Interviewer: The target is an RNA polymerase sigma factor from Lactobacillaceae, possibly a single domain: MNEGSLITQAQAGDGEALGQLLQARQDKLYRTAFLYVHNQTDALDVIQETALQAMLSIKKLRQPEFFDTWLIRILINSAYRLLRHQKNTELADMHQGTTAARPELHWDLLQDLNKLPPKLRDVLILYYFNDLSLQEVAQVLHIPTGTVKSRIARGLQRMREEGDVIHEYRFSQNH

The starting minibinder is: MEEEKREAFRDDRESGGGSYQLVMRFAVSSKGEPASPEERREAERKVRRLMEAFERAEDEEEFDREARRVLRE

This is the structural model for those sequences.
């Protein structure tokens, strides 16, 4: 368990150390990216962008214990950058779909998440699908814990108005 | 401001202790494992092109633009 040492080496500019850290997180990065972009090709593009942006930004990470939340924040930014680009090139939401790959998540859930404002979407993805505590979600998004709680409540309300899939998913597991 | 960013980028590149080749391999391989020797050679060419783009770039924006071009094919 020498990840703290690898993170410190990566912070000092050791690209091999950063590469090992990224490889260890490949599945988590893919699942999270897929929640934002809803197809395999775009999710892999987000991972590629995340790796390159992490490389450019790793020396700005001050505290190695925040590496995972820092990396997820880069991934979220990369996902939104890709989504903005698609709007500018007339590629719309997931309804433009040549979404061929079967998602590991229910398709209706992915579409309902896509309809949410980003602020609500982010908290739901982090809390329900990345199993982060409220404090960890607050840390990733740089917002107070109370704001996380209110955004989760509003996100769930909006999902209920658009569909109920996320309620059944998380509610069933929490009961 | 722009010159500061270019200098910081070059300083980061020169101060690195190890190669970023593994990061480039991770980025290229995220598209899936190559199934044939030809696909492996193409993946290795992409890794080499990314490394060259990183070494030649004057700032982060130039590298970012060139890396996206390489990865899109």
């Amino acid at each position: 368990m020498n990840e703290g040492s690898l993170i410190t080496q990566a912070q000092a500019g050791d690209g091999e150390a950063l590469g090992q850290l990224l490889q260890a997180r490949q599945d988590k990065l893919y699942r999270t990216a897929f929640l934002y972009v809803h197809n395999q090709t775009d999710a892999l593009d987000v991972i590629q962008e995340t790796a390159l942006q992490a490389m450019l930004s790793i020396k700005k990470l001050r505290q190695p214990e925040f590496f995972d939340t820092w990396l997820i924040r880069i991934l979220i930014n990369s996902a939104y950058r890709l989504l903005r680009h698609q709007k500018n090139t007339e590629l719309a939401d997931m309804h433009q779909g040549t979404t061929a790959a079967r998602p590991e998540l229910h398709w209706d859930l992915l579409q309902d998440l896509n309809k949410l404002p980003p602020k609500l979407r982010d908290v739901l993805i982090l809390y329900y699908f990345n199993d982060l505590s409220l404090q960890e979600v607050a840390q990733v998004l740089h917002i107070p814990t109370g704001t996380v709680k209110s955004r989760i409540a509003r996100g769930l309300q909006r999902m209920r108005e658009e569909g109920d899939v996320i309620h059944e998913y998380r509610f069933s597991q929490n009961h | 401001m722009e010159e500061e960013k270019r200098e910081a980028f070059r300083d980061d590149r020169e101060s690195g202790g190890g190669s970023y080749q593994l990061v480039m391999r991770f980025a290229v391989s995220s598209k899936g494992e190559p199934a044939s020797p030809e696909e492996r050679r193409e993946a290795e060419r992409k890794v080499r092109r990314l490394m060259e783009a990183f070494e030649r770039a004057e700032d982060e924006e130039e590298f970012d633009r060139e890396a996206r071009r390489v990865l899109r094919e």

All structures and binding outcomes discussed here are computed, not measured.

How does K31→L, in a binder loop, fare?

Designer: It ranks far below the start, which remains our reference, the best design so far. K31 forms a salt bridge with target D45 and rests against Q48. Leucine cannot keep that charge pair, which may matter in this design, but there is no reliable model of its contacts.

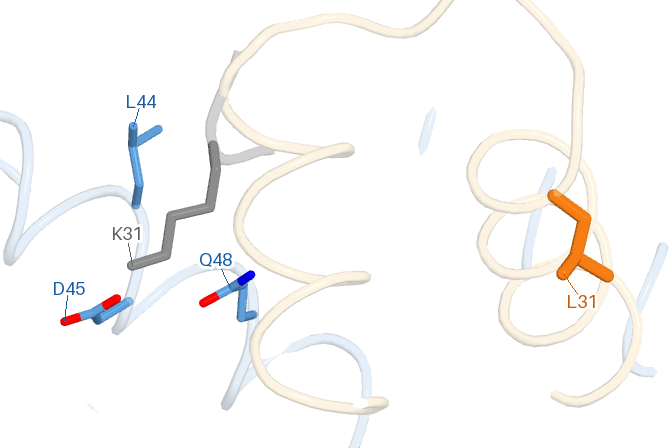
K31→L is overlaid on the reference pose, with the old side chain gray, the new one orange, and target L44, D45 and Q48 blue. Throughout, dashed lines are the polar contacts of just the one model drawn; the discussion ignores those that don't recur across predictions.

Interviewer: What about Y20→E, in the binder's second helix?

Designer: That design is predicted to bind much more weakly. Tyrosine lies against target G15 and M55, whereas the glutamate variant cannot be placed with confidence. A charged group is probably a poor substitute for a broad ring on this largely nonpolar surface.

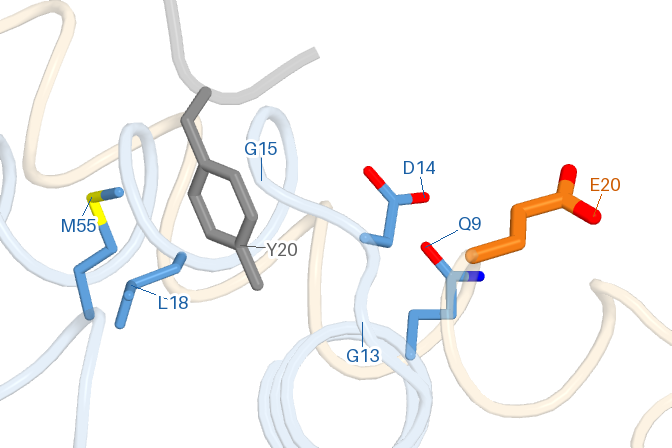
Y20→E is overlaid on the reference pose near target G13, G15, L18 and M55.

Interviewer: And K31→A, back in the loop?

Designer: It underperforms in silico, though less severely than leucine. Alanine also gives up the salt bridge to target D45, a plausible shared cost. Its binding geometry is uncertain, so contacts cannot explain the difference between the two.

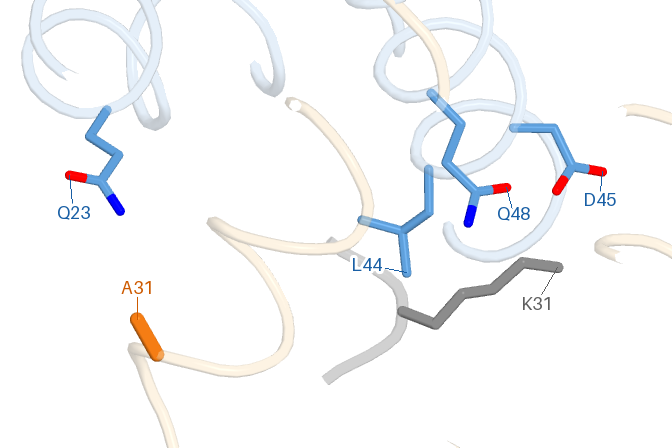
K31→A is superimposed on the reference pose beside target L44, D45 and Q48.

Interviewer: What does S19→L do in the second helix?

Designer: The design ranks much lower. The backbone of S19 hydrogen-bonds to the backbone of target E16, a bond leucine could in principle keep. The chains may approach too closely there for a bulky side chain, but no dependable pose confirms that.

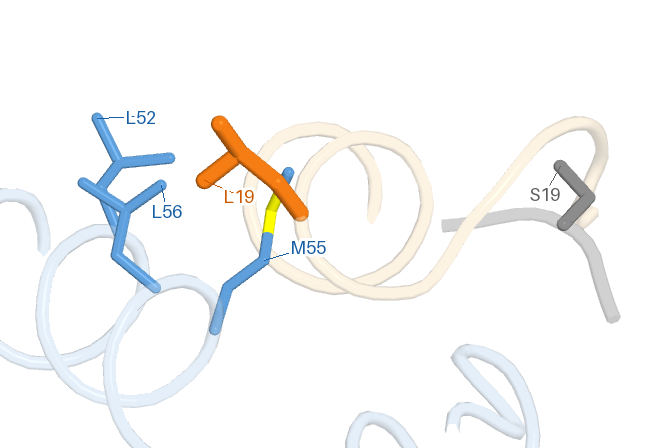
S19→L is overlaid on the reference pose, with target L52, M55 and L56 drawn.

Interviewer: How about D64→Q, in the fourth helix?

Designer: Predicted binding is far weaker. D64 hydrogen-bonds to target Q53 but sits near the like charge of target E49. Glutamine should relieve that repulsion, yet no convincing complex emerges, and the contacts leave the drop unexplained.

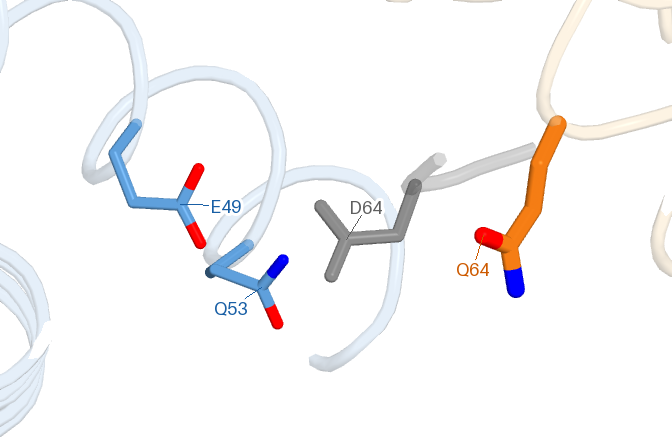
D64→Q is superimposed on the reference pose near target E49 and Q53.

Interviewer: And D64→A at the same position?

Designer: This one ranks higher and becomes the reference. Alanine makes no lasting contact with the target, so both the Q53 hydrogen bond and the repulsion from E49 disappear. Since glutamine also removes the charge, that cannot be the whole explanation. Alanine's nonpolar character or strong preference for helices may contribute.

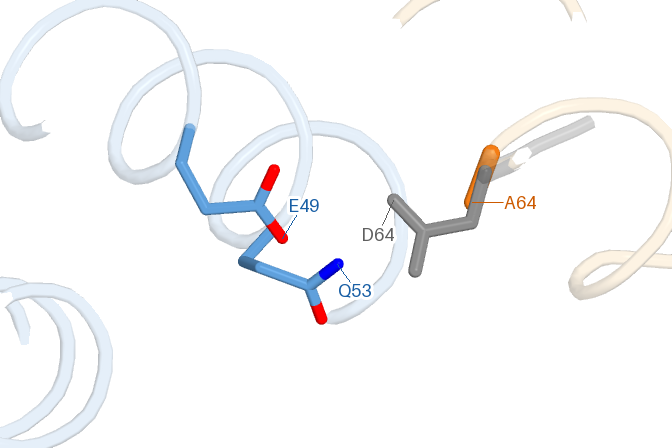
D64→A is shown beside target E49 and Q53.

Interviewer: With A64 in place, what happens with E60→M in that helix?

Designer: It underperforms heavily in silico. E60 leans against target L56, and methionine might seem a natural partner for leucine, but the variant has no trustworthy pose. The glutamate's charge could matter, though that packing contact does not show why.

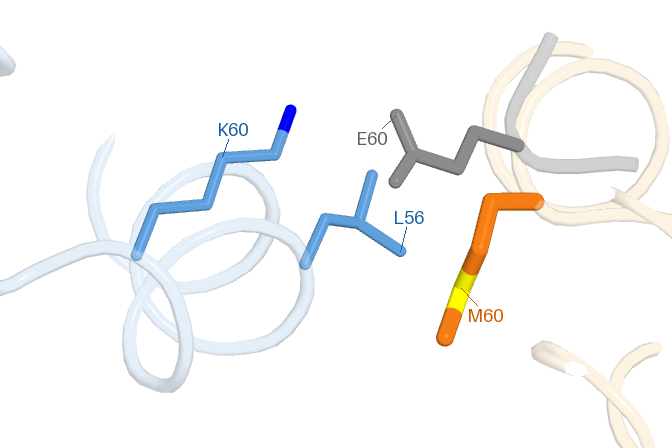
E60→M is shown with target L56 and K60.

Interviewer: What about reversing the loop's charge with K31→E?

Designer: That ranks far lower. In the reference, K31 touches target L44 and Q48 and pairs with D45. Glutamate would bring a negative charge toward that aspartate, so repulsion is a reasonable inference, although the new arrangement is uncertain.

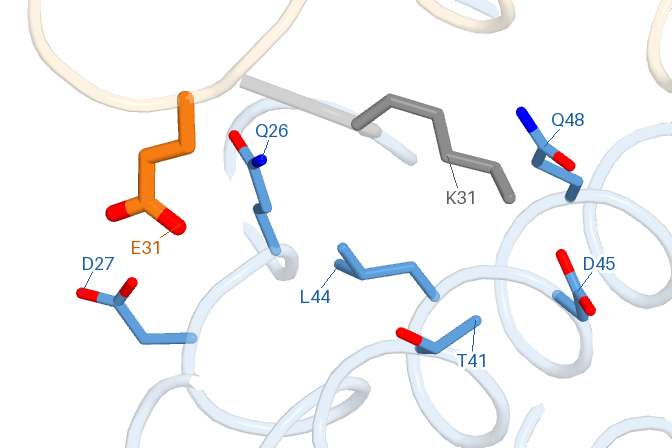
K31→E is overlaid on the reference pose near target L44, D45 and Q48.

Interviewer: How does D12→P, in the first helix, compare?

Designer: It is predicted to bind far more weakly. D12 engages target K59 through packing, a salt bridge and a backbone hydrogen bond. Proline lacks the amide hydrogen a helix relies on and may distort this segment, though there is no reliable complex to inspect.

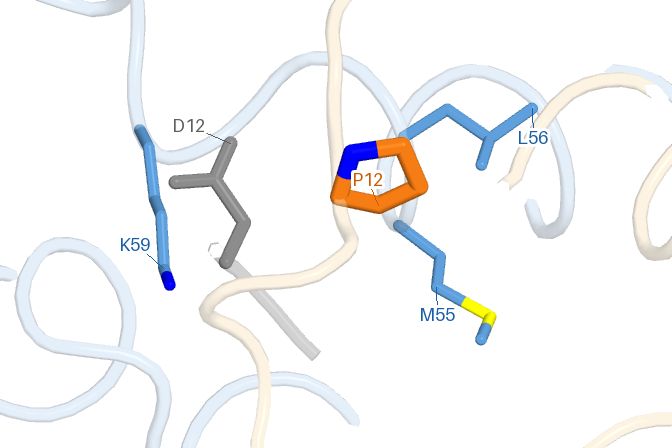
D12→P is superimposed on the reference pose beside target M55, L56 and K59.

Interviewer: And D12→L?

Designer: Leucine outperforms the reference in silico and is carried forward. It loses the salt bridge but keeps the packing and backbone hydrogen bond with target K59, and it reaches target L56. Binder F9 now meets that leucine too, while binder K31 loses its packing against target Q48. An intact helix with more nonpolar contact seems to be worth more here than the charge pair.

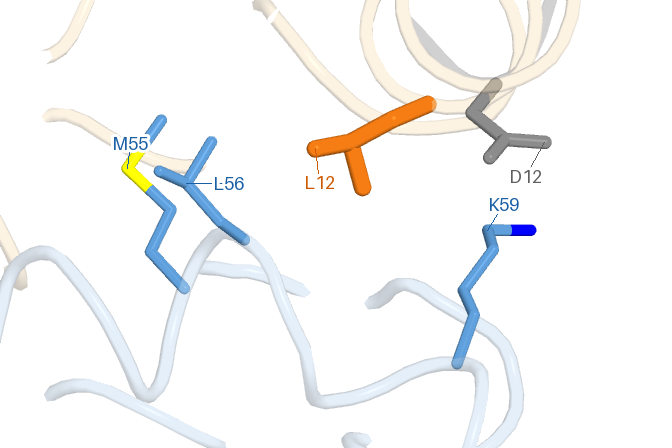
D12→L is shown with target M55, L56 and K59.

Interviewer: What does S30→P do in the binder's loop?

Designer: It ranks higher, giving us a new reference. Serine only grazes target Q26 and L44. Proline settles against target L44 and I47 and makes a backbone hydrogen bond to Q26. Binder K31 also gains a backbone hydrogen bond to that glutamine, and binder F26 reaches target L29. The ring probably steadies the loop in a useful shape while supplying nonpolar surface.

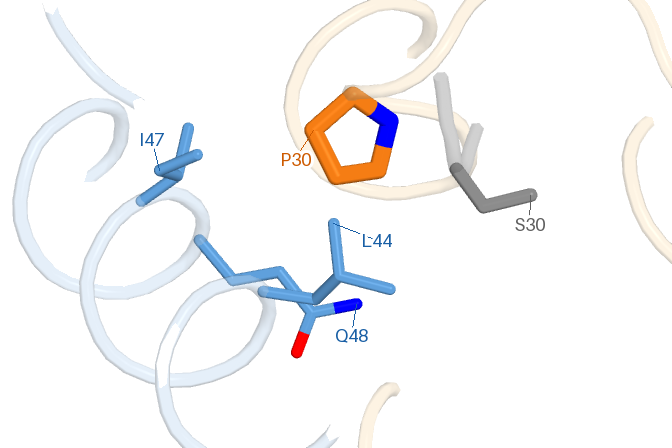
S30→P is shown beside target L44, I47 and Q48.

Interviewer: How does Y20→F fare?

Designer: It ranks about level, so the reference keeps tyrosine. Phenylalanine covers the same target residues, G15 and M55, suggesting that the hydroxyl adds little.

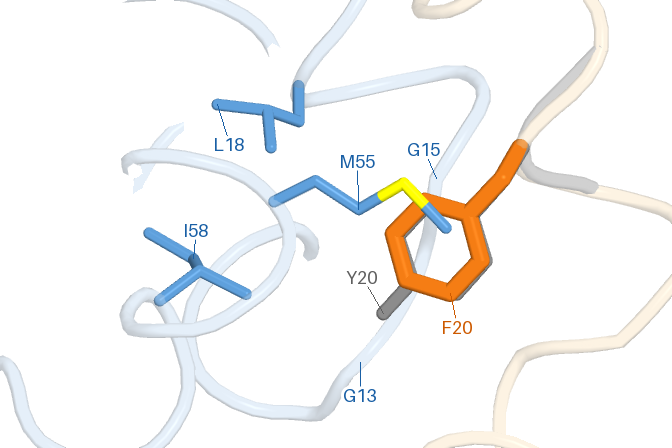
Y20→F is shown among target G13, G15, L18, M55 and I58.

Interviewer: And Y20→V?

Designer: Predicted binding weakens sharply. Valine still touches target M55 but loses G15. Binder L22 also loses contact with target Q20, and binder K31 loses its backbone hydrogen bond to target Q26. Taken with glutamate and phenylalanine, this suggests the position needs an aromatic ring's reach as well as its hydrophobicity.

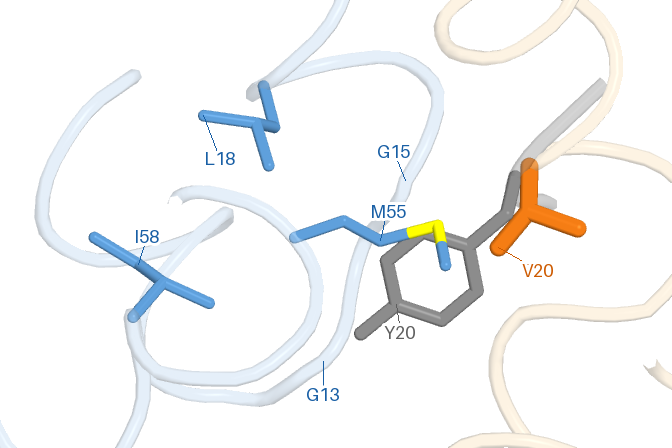
Y20→V is shown among target G13, G15, L18, M55 and I58.

Interviewer: What about A64→L in the fourth helix?

Designer: The design is predicted to bind more tightly and becomes the reference. Where alanine has no steady partner, leucine lies against target L52 and L56, which neighbouring binder F63 also touches. Extending this hydrophobic patch likely explains the gain, and fits both nonpolar residues faring better than aspartate or glutamine.

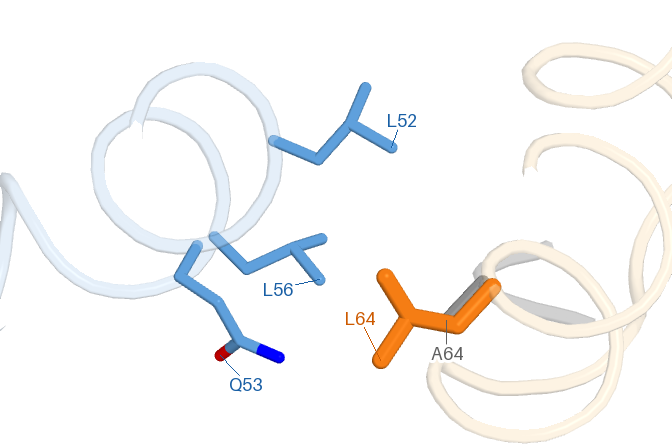
A64→L is shown with target L52, Q53 and L56.

Interviewer: What happens with D11→R in the first helix?

Designer: The ranking is essentially unchanged, and D11 stays. Aspartate has no persistent target contact in the reference, and arginine only brushes target K59. The position seems too peripheral for a charge reversal to matter much.

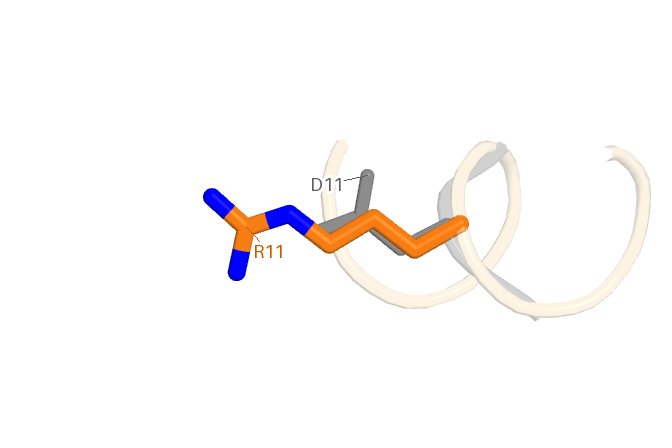
D11→R is shown with no target residue close enough to be drawn.

Interviewer: How about L22→A in the binder's second helix, together with K31→L in its loop?

Designer: The pair outperforms the reference in silico, and both edits are kept. Binder L22 touches target E16, G19, Q20 and Q23, while alanine retains only E16. L31 does what K31 does in this reference, resting against target Y30 and L44 with a backbone hydrogen bond to Q26. Elsewhere, binder Y20 gains target G13, binder V23 loses target L22, and binder P30 loses its hydrogen bond to target Q26 and its packing on L44.

Those contacts do not readily explain the gain, and neither edit can take the credit alone. K31→L ranks far lower in the starting design, but there it removes a salt bridge to target D45. In this reference, which carries P30, the lysine no longer makes that bridge, which may be why leucine is now acceptable.

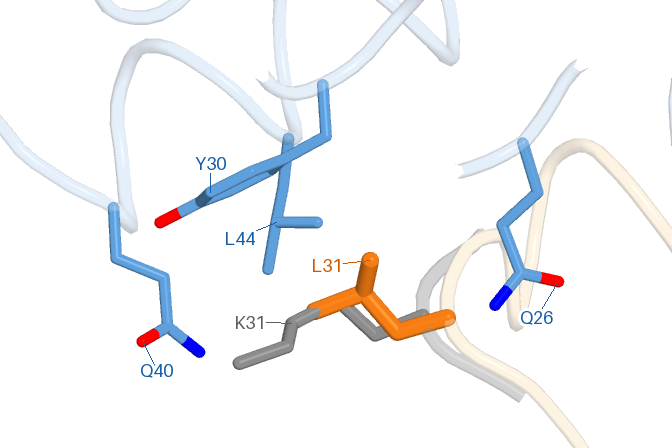
K31→L is shown beside target Q26, Y30, Q40 and L44.

Interviewer: Which design ranks highest overall?

Designer: That one, carrying D12→L, L22→A, S30→P, K31→L and D64→L relative to the start. It is predicted to bind much more tightly than the starting design, with a confidently modelled interface. Its sequence is: MEEEKREAFRDLRESGGGSYQAVMRFAVSPLGEPASPEERREAERKVRRLMEAFERAEDEEEFLREARRVLRE

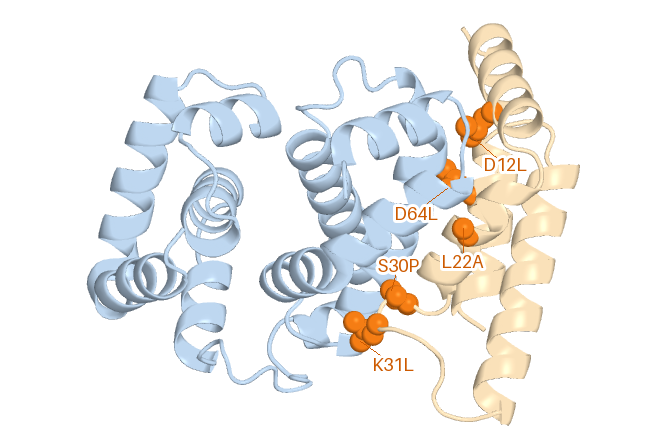
The whole final complex is shown with the target pale blue, the binder pale orange, and side chains that differ from the start as orange spheres.

Interviewer: So what does this target want from a binder?

Designer: The predictions favor broad hydrophobic coverage of target L52, M55 and L56. Leucines at binder positions 12 and 64 provide it alongside F9, M24, F54 and F63. Binder V23 and F26 extend the interface toward target L18, I47 and A51, though no edit tests them. Position 20 favors an aromatic ring, tyrosine or phenylalanine, spanning target G15 and M55.

In the binder's loop, the predictions favor proline at 30 against target I47. Position 31 depends on its surroundings: lysine is preferred while it pairs with target D45, and leucine fits against target Y30 and L44 in the design carrying P30 and A22. Polar contacts complete the modelled interface, including binder S15 with target K59 and binder R68 with target E49.

The binder edits to avoid, by these predictions, are proline at helical position 12, leucine in place of the small S19, valine or glutamate at 20, glutamate at 31, methionine in place of E60, and glutamine at 64. Added hydrophobicity is favored where it reaches nonpolar target surface and leaves the binder's backbone well placed.